# Antibody Fv design review: BON domain-containing protein from Nitrogeniibacter

Target sequence: MNTRLAYAAVLVTTAAAFGLARPVSAGDAGSFYRMAMSEAAADAAIKGKVEAVLAMERTLHGTDILVDVKGGVILLSGEVDTAGQRDKAGRLASGVEGVKKVMNELMVGEHG

Starting Fv, numbered sequentially along each chain: VH: DVQLKQSGPGLVQPSQSLSITCTVSGFSLTSHEVHWVRQSPGKGLEWLGVILSDGSTRYNAAFISRLTISKDNSKSQVFFKMNSLQANDTGIYYCGRESKRLYIDYWGQGTSVTVSS VL: DIQMTQTTSSLSASLGDRVTISCRASQDIAGDLNWYQQKPDGTVKLLIYYTNKLYSGVPSRFSGSGSGTDYSLTISNLEQEDIATYFCQQFYDDPWTFGGGTKLEIK

In silico complex, binder last:
């Protein structure tokens, strides 16, 4: 994970035209900084809520589910024992405030 | 060998409390979960609740106001207590082991409970 | 709560027969279904977990199948020891719920 890269990507996309002209006004850089930090804070809050909801669900105890969040989009990865667990994890994650989309990539294993 | 042995009274008067002790062997209560299920003529098999390996509990909403499940890990004992029994609580009460795999693979022998009307 | 229905409450069959016991859920349970055997003396054992996986030590004449809302247990080559009541059980959501049971008798 590279927070400088995510920050640089925001500056590069909006400042590409500005970068060539390098305006004497630097106020836009501060606004982009605040916006990027706001999105990262929102994503961290979403991640914590999703992790808490999954941890509280008894039928998912014993599973190893990884939660990644970017821009309100959830990636669920790792392994579960049943297709029902995969389905439930996706459903619970989608119900968390601020979630825009759930990419459910949980693998159903054959562990005995 | 995995075993769950149940004790407790067979005849209970109305409005009294039911207490059953499930003594386990061959596994640890700190690594396994213990469920309670009853069987009655009117309702068949009913899931009552579970005590998790960490000691937290989950109850069927229909019983939560009068059911308490607890355990003593060092004595390998799980305790079931249900208050305010009525005639329709007559049945066979089982404890059962789960290895966090969402199935009950070993069951106690059952405790037959009759609530006299 | 998810209702589990076993419409056949009892079956009679001969030794050596193949029988199929049906179980229906009131909603899609995504294969989150187990089968239990209760002997006449009250002893309960797990047979099949996760729809179709045979529990350790269970004879291979037992098998399970199904998806969505419809599930079945098949017992091939019936033996005398198979006299029991068979219950399906969903574990998709709490509370866990059971079918009403199918009592198997051998003529």
């Amino acid at each position: 994970m590279n927070t400088r890269l995510a920050y640089a990507a925001v500056l590069v996309t909006t400042a590409a035209a500005f970068g060539l002209a390098r305006p004497v006004s630097a106020g836009d850089a501060g606004s982009f900084y605040r916006m990027a930090m706001s999105e990262a804070a929102a994503d961290a809050a979403i991640k914590g809520k999703v992790e808490a909801v999954l941890a509280m669900e008894r039928t998912l105890h014993g599973t190893d589910i990884l939660v990644d969040v970017k821009g309100g989009v959830i990636l669920l990865s790792g392994e579960v024992d049943t297709a029902g667990q995969r389905d439930k994890a996706g459903r619970l994650a989608s119900g968390v405030e601020g979630v825009k989309k759930v990419m459910n990539e949980l693998m159903v294993g054959e562990h005995g | 060998d995995v075993q769950l042995k149940q004790s407790g009274p067979g005849l209970v008067q109305p409005s009294q409390s039911l207490s059953i002790t499930c003594t386990v062997s061959g596994f640890s209560l700190t690594s396994h979960e213990v469920h309670w299920v009853r069987q009655s003529p009117g309702k068949g098999l009913e899931w009552l609740g579970v005590i998790l390996s960490d000691g937290s509990t989950r109850y069927n909403a229909a019983f939560i106001s009068r059911l308490t499940i607890s355990k003593d890990n060092s004595k390998s004992q799980v305790f079931f207590k249900m208050n305010s029994l009525q005639a329709n609580d007559t049945g066979i009460y089982y404890c059962g082991r789960e290895s966090k795999r969402l199935y009950i693979d070993y069951w106690g022998q059952g405790t037959s409970v009759t609530v006299s009307s | 709560d998810i209702q589990m229905t076993q419409t056949t409450s009892s079956l009679s069959a001969s030794l050596g027969d193949r029988v199929t016991i049906s179980c229906r859920a009131s909603q899609d349970i995504a294969g989150d279904l187990n089968w239990y055997q209760q002997k006449p003396d009250g002893t309960v054992k797990l047979l099949i977990y996760y729809t179709n996986k045979l529990y350790s030590g269970v004879p291979s004449r037992f098998s399970g199948s199904g998806s969505g809302t419809d599930y079945s247990l098949t017992i091939s080559n019936l033996e005398q020891e198979d006299i029991a009541t068979y219950f399906c059980q969903q574990f998709y959501d709490d509370p866990w719920t059971f079918g009403g049971g199918t009592k198997l008798e051998i003529k």

All structures and effects on binding were computational predictions, not measurements.

## Light A30S

Light A30S was predicted to bind about as well as the starting design, which remained the baseline. In CDR-L1, the alanine only grazed target A83 and G84. Serine also brushed target D87, but its hydroxyl found no hydrogen-bond partner there.

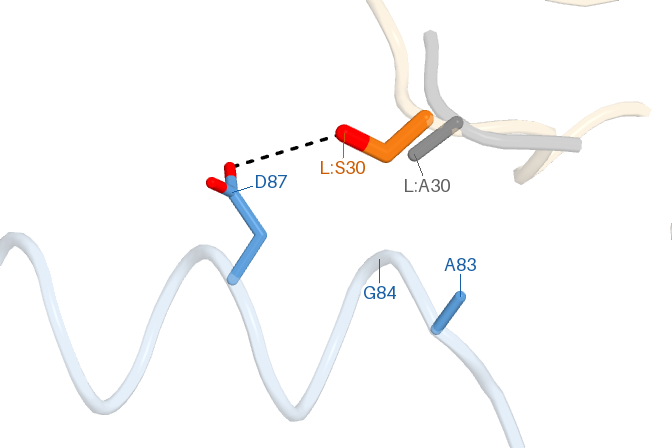
Light A30S near target A83, G84 and D87, with the old side chain gray, the new one orange and target residues blue. Each close-up shows one of several predicted models, with close polar atoms joined by dashes; the description keeps to bonds found in a majority of the models.

## Light Y50F

The modeled interface for light Y50F was worse than the baseline's. Both rings lay against target D81 and T82 from CDR-L2, so the contacts did not explain the drop. The tyrosine hydroxyl may have suited this polar patch better.

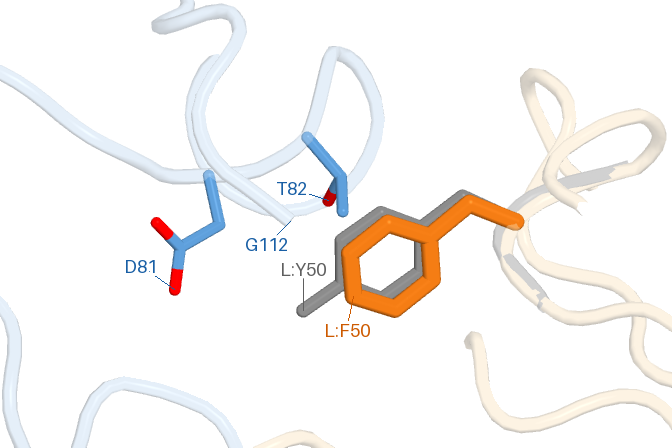
Light Y50F with target D81, T82 and G112.

## Light D94S

As modeled, light D94S appeared to impair binding severely. The CDR-L3 aspartate had formed a salt bridge with target R58, and the mutant could not be placed reliably on the target. Serine carries no charge, which suggested that the pairing was an important anchor.

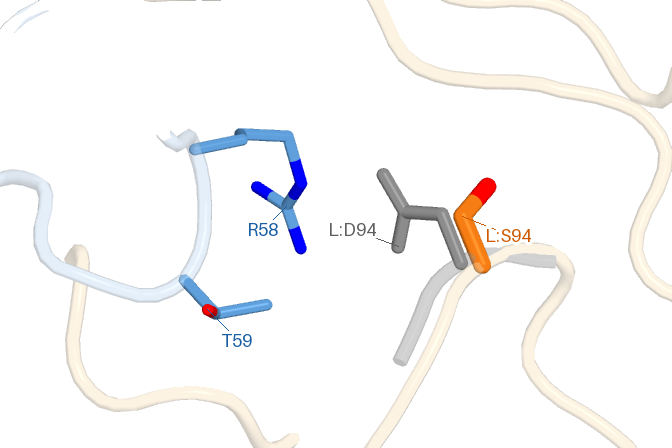
Light D94S with target R58 and T59.

## Light A30G

Per the model, light A30G probably left recognition intact, and it was not kept. Glycine replaced alanine's glancing contacts with a hydrogen bond between its backbone and that of target G84. Light Y92 gained a backbone hydrogen bond to target T59, while heavy L102 lost its packing against target Q85, so the changes may have canceled out.

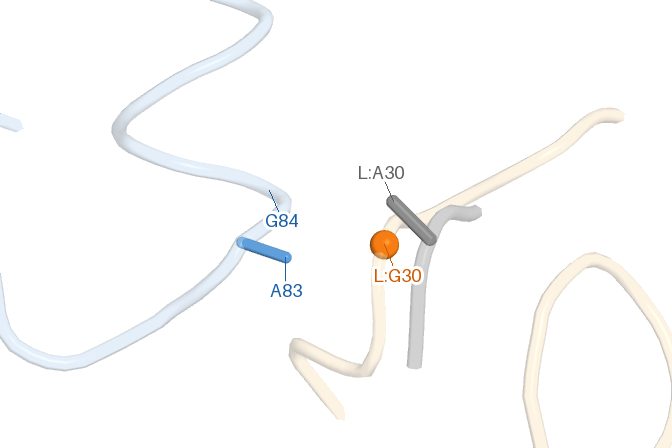
Light A30G with target A83 and G84.

## Light W96E

With light W96E, predicted association was favored over the baseline, and this mutant became the new baseline. The CDR-L3 tryptophan had rested against target R58, whereas glutamate formed a salt bridge with it. Another carboxylate at this arginine apparently outweighed the loss of both the ring and heavy V50's contact with the same residue.

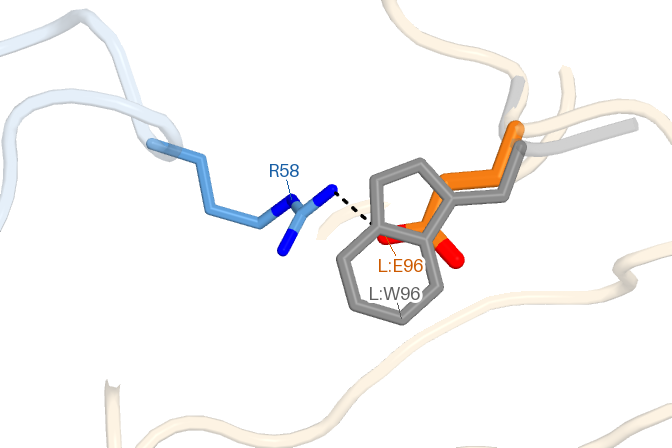
Light W96E with target R58.

## Light Y92T

Light Y92T was expected to bind on par with the baseline and was not adopted. The CDR-L3 tyrosine had packed against target G84 and K88 and hydrogen-bonded to target D87. Threonine retained only the backbone hydrogen bond to target K88, suggesting that the ring contributed less than its contacts implied.

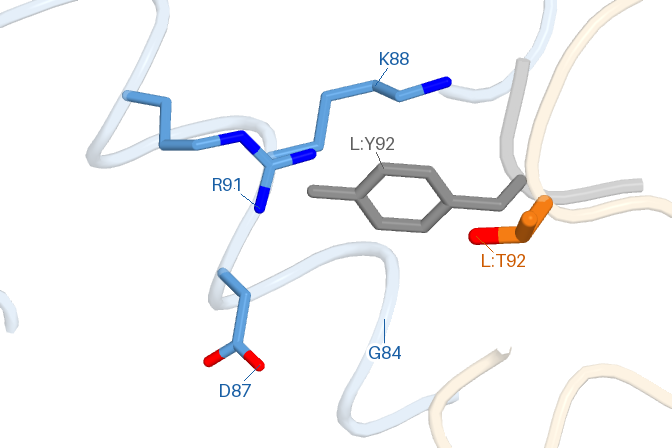
Light Y92T with target G84, D87, K88 and R91.

## Heavy K100S

The computed interface for heavy K100S fell below the baseline's. The CDR-H3 lysine had scarcely reached target H61, while serine both packed against it and hydrogen-bonded to it. These added contacts did not account for the decline, which may have reflected the lost charge or a change in the loop.

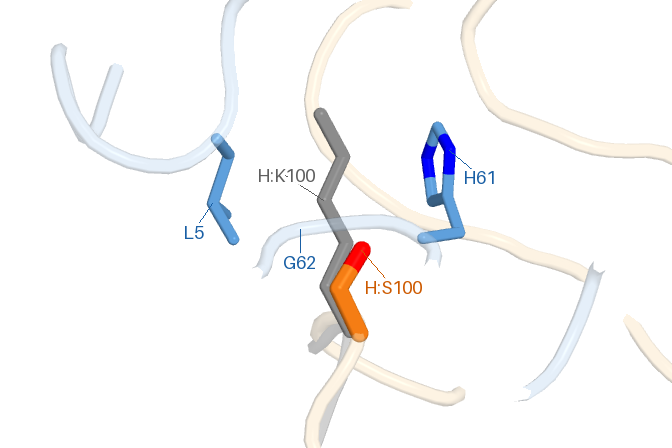
Heavy K100S with target L5, H61 and G62, the old binder laid onto the new pose.

## Light D32N

Light D32N appeared to weaken modeled binding sharply. The CDR-L1 aspartate had hydrogen-bonded to target T82 and sat against target G84, but no dependable arrangement emerged for the mutant. Asparagine is nearly the same size, so the carboxylate's charge or its ability to accept hydrogen bonds probably mattered.

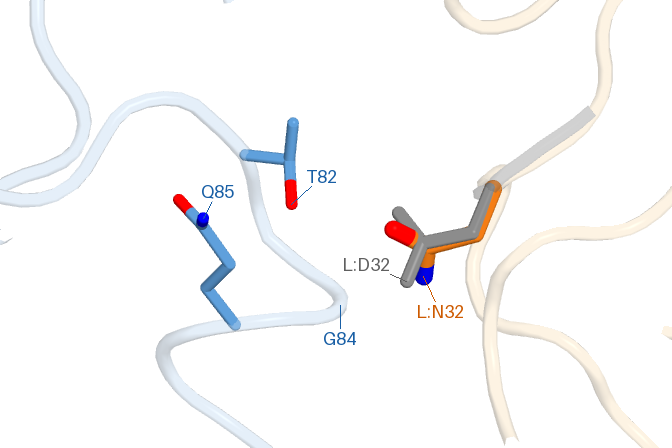
Light D32N laid onto the earlier design's pose, with target T82, G84 and Q85.

## Heavy R58I

According to the model, heavy R58I probably left recognition unchanged, and the baseline stood. This CDR-H2 arginine had hydrogen-bonded to the backbone of target M56 and packed against the target's own R58. Isoleucine kept only the packing. Removing a positive charge beside another may have offset the lost bond.

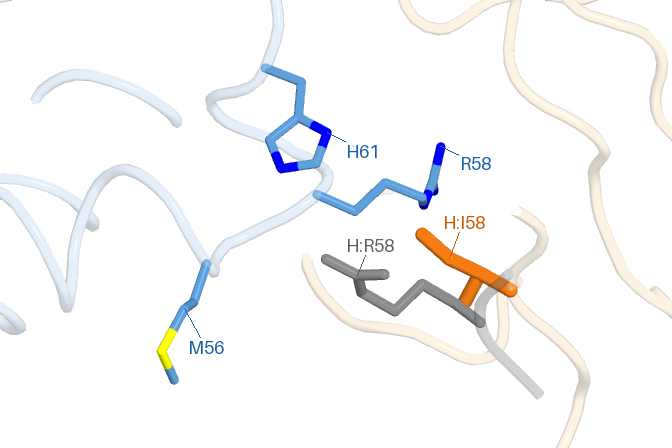
Heavy R58I with target M56, R58 and H61.

## Light E96Y

For light E96Y, predicted association was strongly disfavored relative to the baseline. The mutation removed the glutamate's salt bridge with target R58 and left the binding geometry uncertain. Both aromatic residues seen here fared worse than glutamate, which pointed to a preference for negative charge.

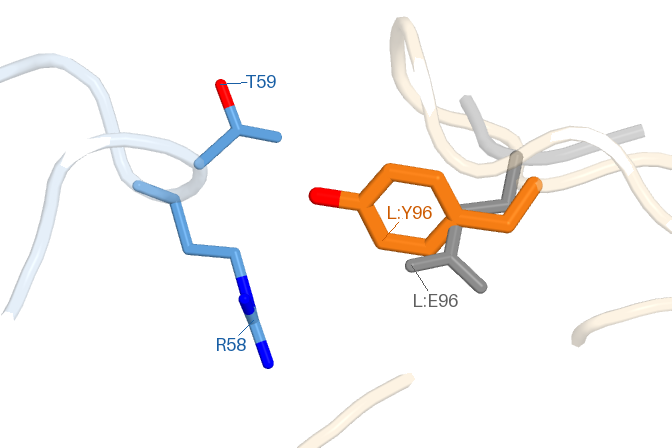
Light E96Y with target R58 and T59.

## Heavy L52N

Heavy L52N was predicted to be a far poorer binder than the baseline. The CDR-H2 leucine had packed against target R58, whereas asparagine held no consistent contact. Heavy R58 also came close to the like charge of target R58, so nonpolar packing seemed to have given way to repulsion.

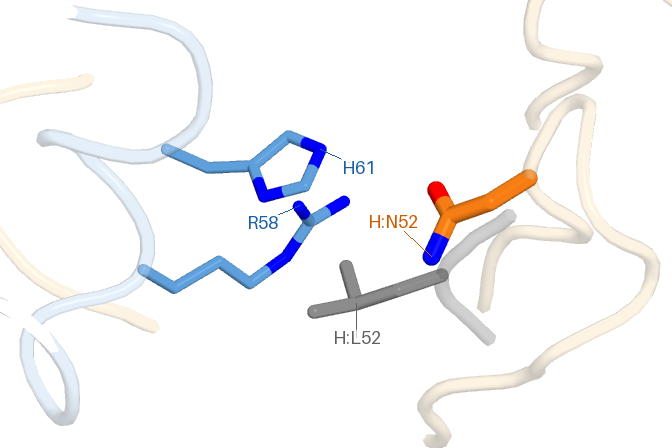
Heavy L52N with target R58 and H61.

## Light D32Y

The predicted interface for light D32Y was much worse than the baseline's. Aspartate had engaged target T82 and G84, while the tyrosine mutant had no trustworthy placement. Bulk may have contributed, but the similar result with asparagine made the missing carboxylate the likelier common cause.

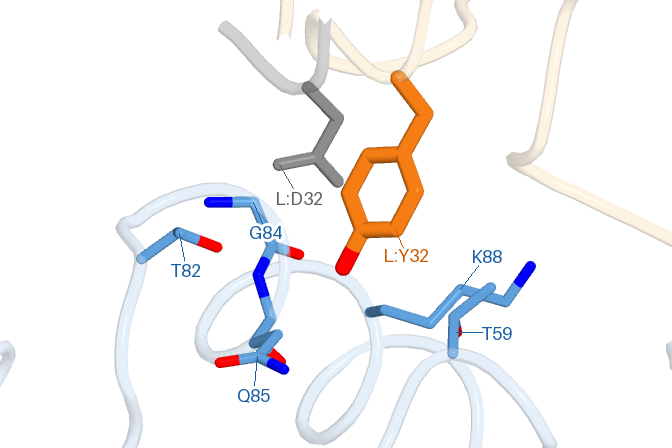
Light D32Y with target T59, T82, G84, Q85 and K88.

## Light A30G with light E96 in place

Modeled on the newer baseline, light A30G appeared to leave binding unaffected, and alanine stayed. Glycine again turned a marginal contact into a backbone hydrogen bond with target G84, and light Y50 gained a hydrogen bond to target D81. Together these brought no evident benefit, and small residues seemed interchangeable here.

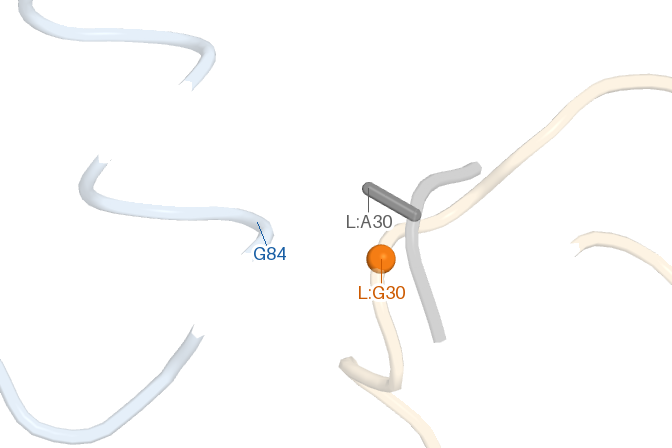
Light A30G with target G84.

## Heavy L102T

Per the model, heavy L102T probably impaired recognition. Both side chains packed against target T59 from CDR-H3, but in the mutant light D94 lay near the similarly charged target E57. The shorter, more polar threonine may have shifted the fit enough to introduce that repulsion.

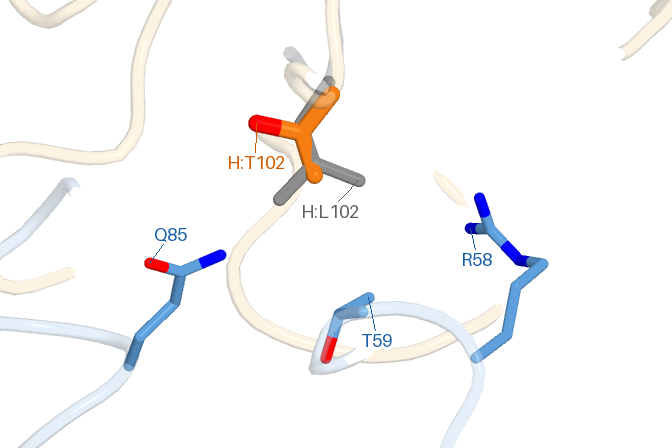
Heavy L102T with target R58, T59 and Q85.

## Heavy L52T

With heavy L52T, computed association was heavily disfavored against the baseline. Like asparagine, threonine lost leucine's hold on target R58 and found no lasting substitute, and heavy R58 again approached that arginine's charge. Both results suggested a need for leucine's nonpolar bulk.

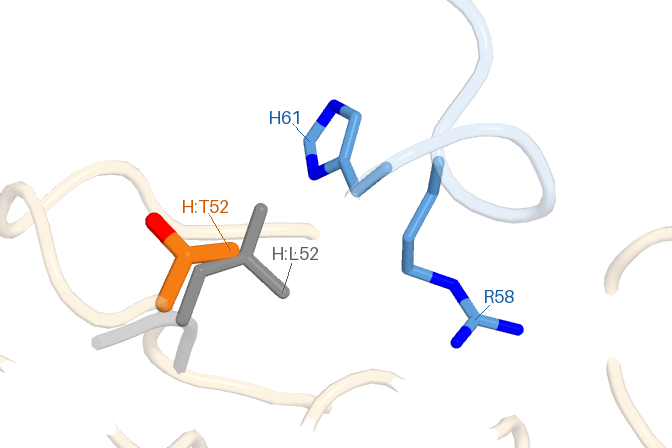
Heavy L52T with target R58 and H61.

## Heavy R58W

Heavy R58W was predicted to be a better binder and became the new baseline. Tryptophan gave up arginine's hydrogen bond to the target M56 backbone and packed against both target M56 and R58. Heavy V50 regained its contact with target R58, and heavy D54 gained a hydrogen bond to target H61. In exchange, target R58 lost its packing with heavy L52 and its salt bridge with heavy E98.

Isoleucine had removed the positive charge without benefit, so the gain probably came from the broad ring and the rearrangement around it.

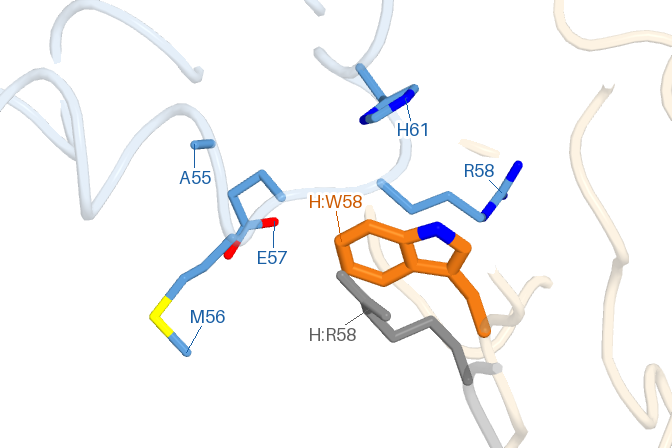
Heavy R58W with target A55, M56, E57, R58 and H61.

## Heavy D54T

The modeled interface for heavy D54T was poorer than the baseline's. The CDR-H2 aspartate had hydrogen-bonded to target H61, whereas threonine made no persistent contact. Heavy W58 picked up packing against that histidine, which apparently did not make up for the polar bond.

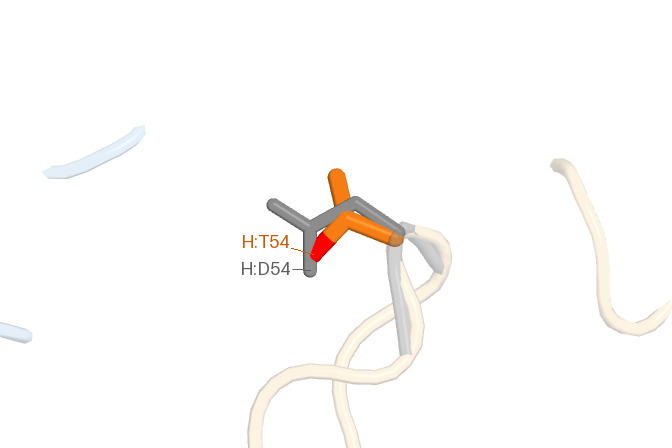
Heavy D54T, the old binder laid onto the new pose, with no target residue close enough to draw.

## Heavy H35E

Heavy H35E appeared to impair modeled binding and was not kept. At this CDR-H1 position, histidine and glutamate alike only skimmed target R58, and the mutant lost the hydrogen bond from heavy D54 to target H61. An added acid that formed no salt bridge may simply have disturbed its surroundings.

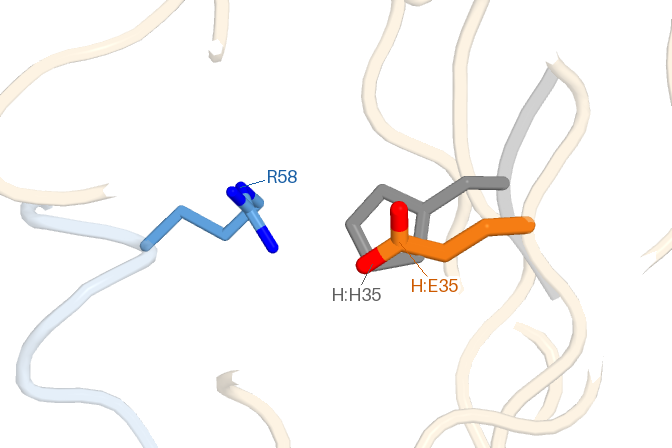
Heavy H35E with target R58.

## The final design

The best design carried light W96E and heavy R58W. It was predicted to bind far better than the start, with a confidently modeled interface.

Final sequence: VH: DVQLKQSGPGLVQPSQSLSITCTVSGFSLTSHEVHWVRQSPGKGLEWLGVILSDGSTWYNAAFISRLTISKDNSKSQVFFKMNSLQANDTGIYYCGRESKRLYIDYWGQGTSVTVSS VL: DIQMTQTTSSLSASLGDRVTISCRASQDIAGDLNWYQQKPDGTVKLLIYYTNKLYSGVPSRFSGSGSGTDYSLTISNLEQEDIATYFCQQFYDDPETFGGGTKLEIK

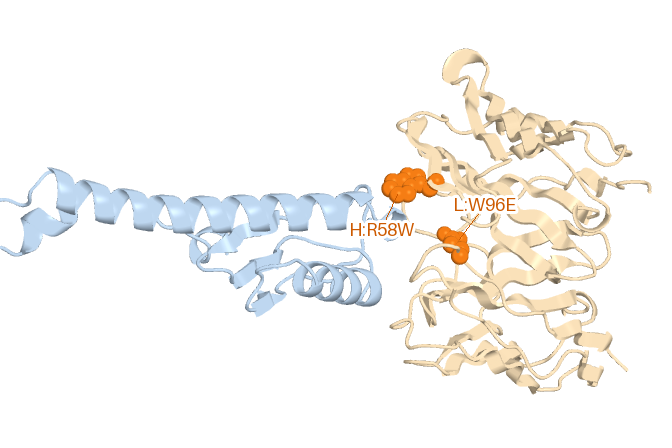
The final complex, with the target pale blue, the binder pale orange and the side chains that differ from the start as orange spheres.

## What the predictions favored

Target R58 was the center of the interface. The predictions favored acids placed to pair with it, at light D94 and E96, and nonpolar packing from heavy V50 and W58, whose ring also reached target M56. Beside target H61 they favored heavy D54 and L52, although leucine was only tested while it still packed against target R58.

At target D81, T82 and G84, they favored aspartate at light 32 and tyrosine over phenylalanine at light 50. Leucine was preferred at heavy 102, against target T59, and lysine at heavy 100 for unclear reasons. Light F91 and D93 contacted target T82 and K88, respectively, but went untested. Light 30 tolerated small residues, and light 92 tolerated threonine.

The predictions weighed most strongly against removing the acids at light 32, 94 or 96 and against small polar residues at heavy 52. They also disfavored an extra acid at heavy 35, which lay near target R58 without pairing with it.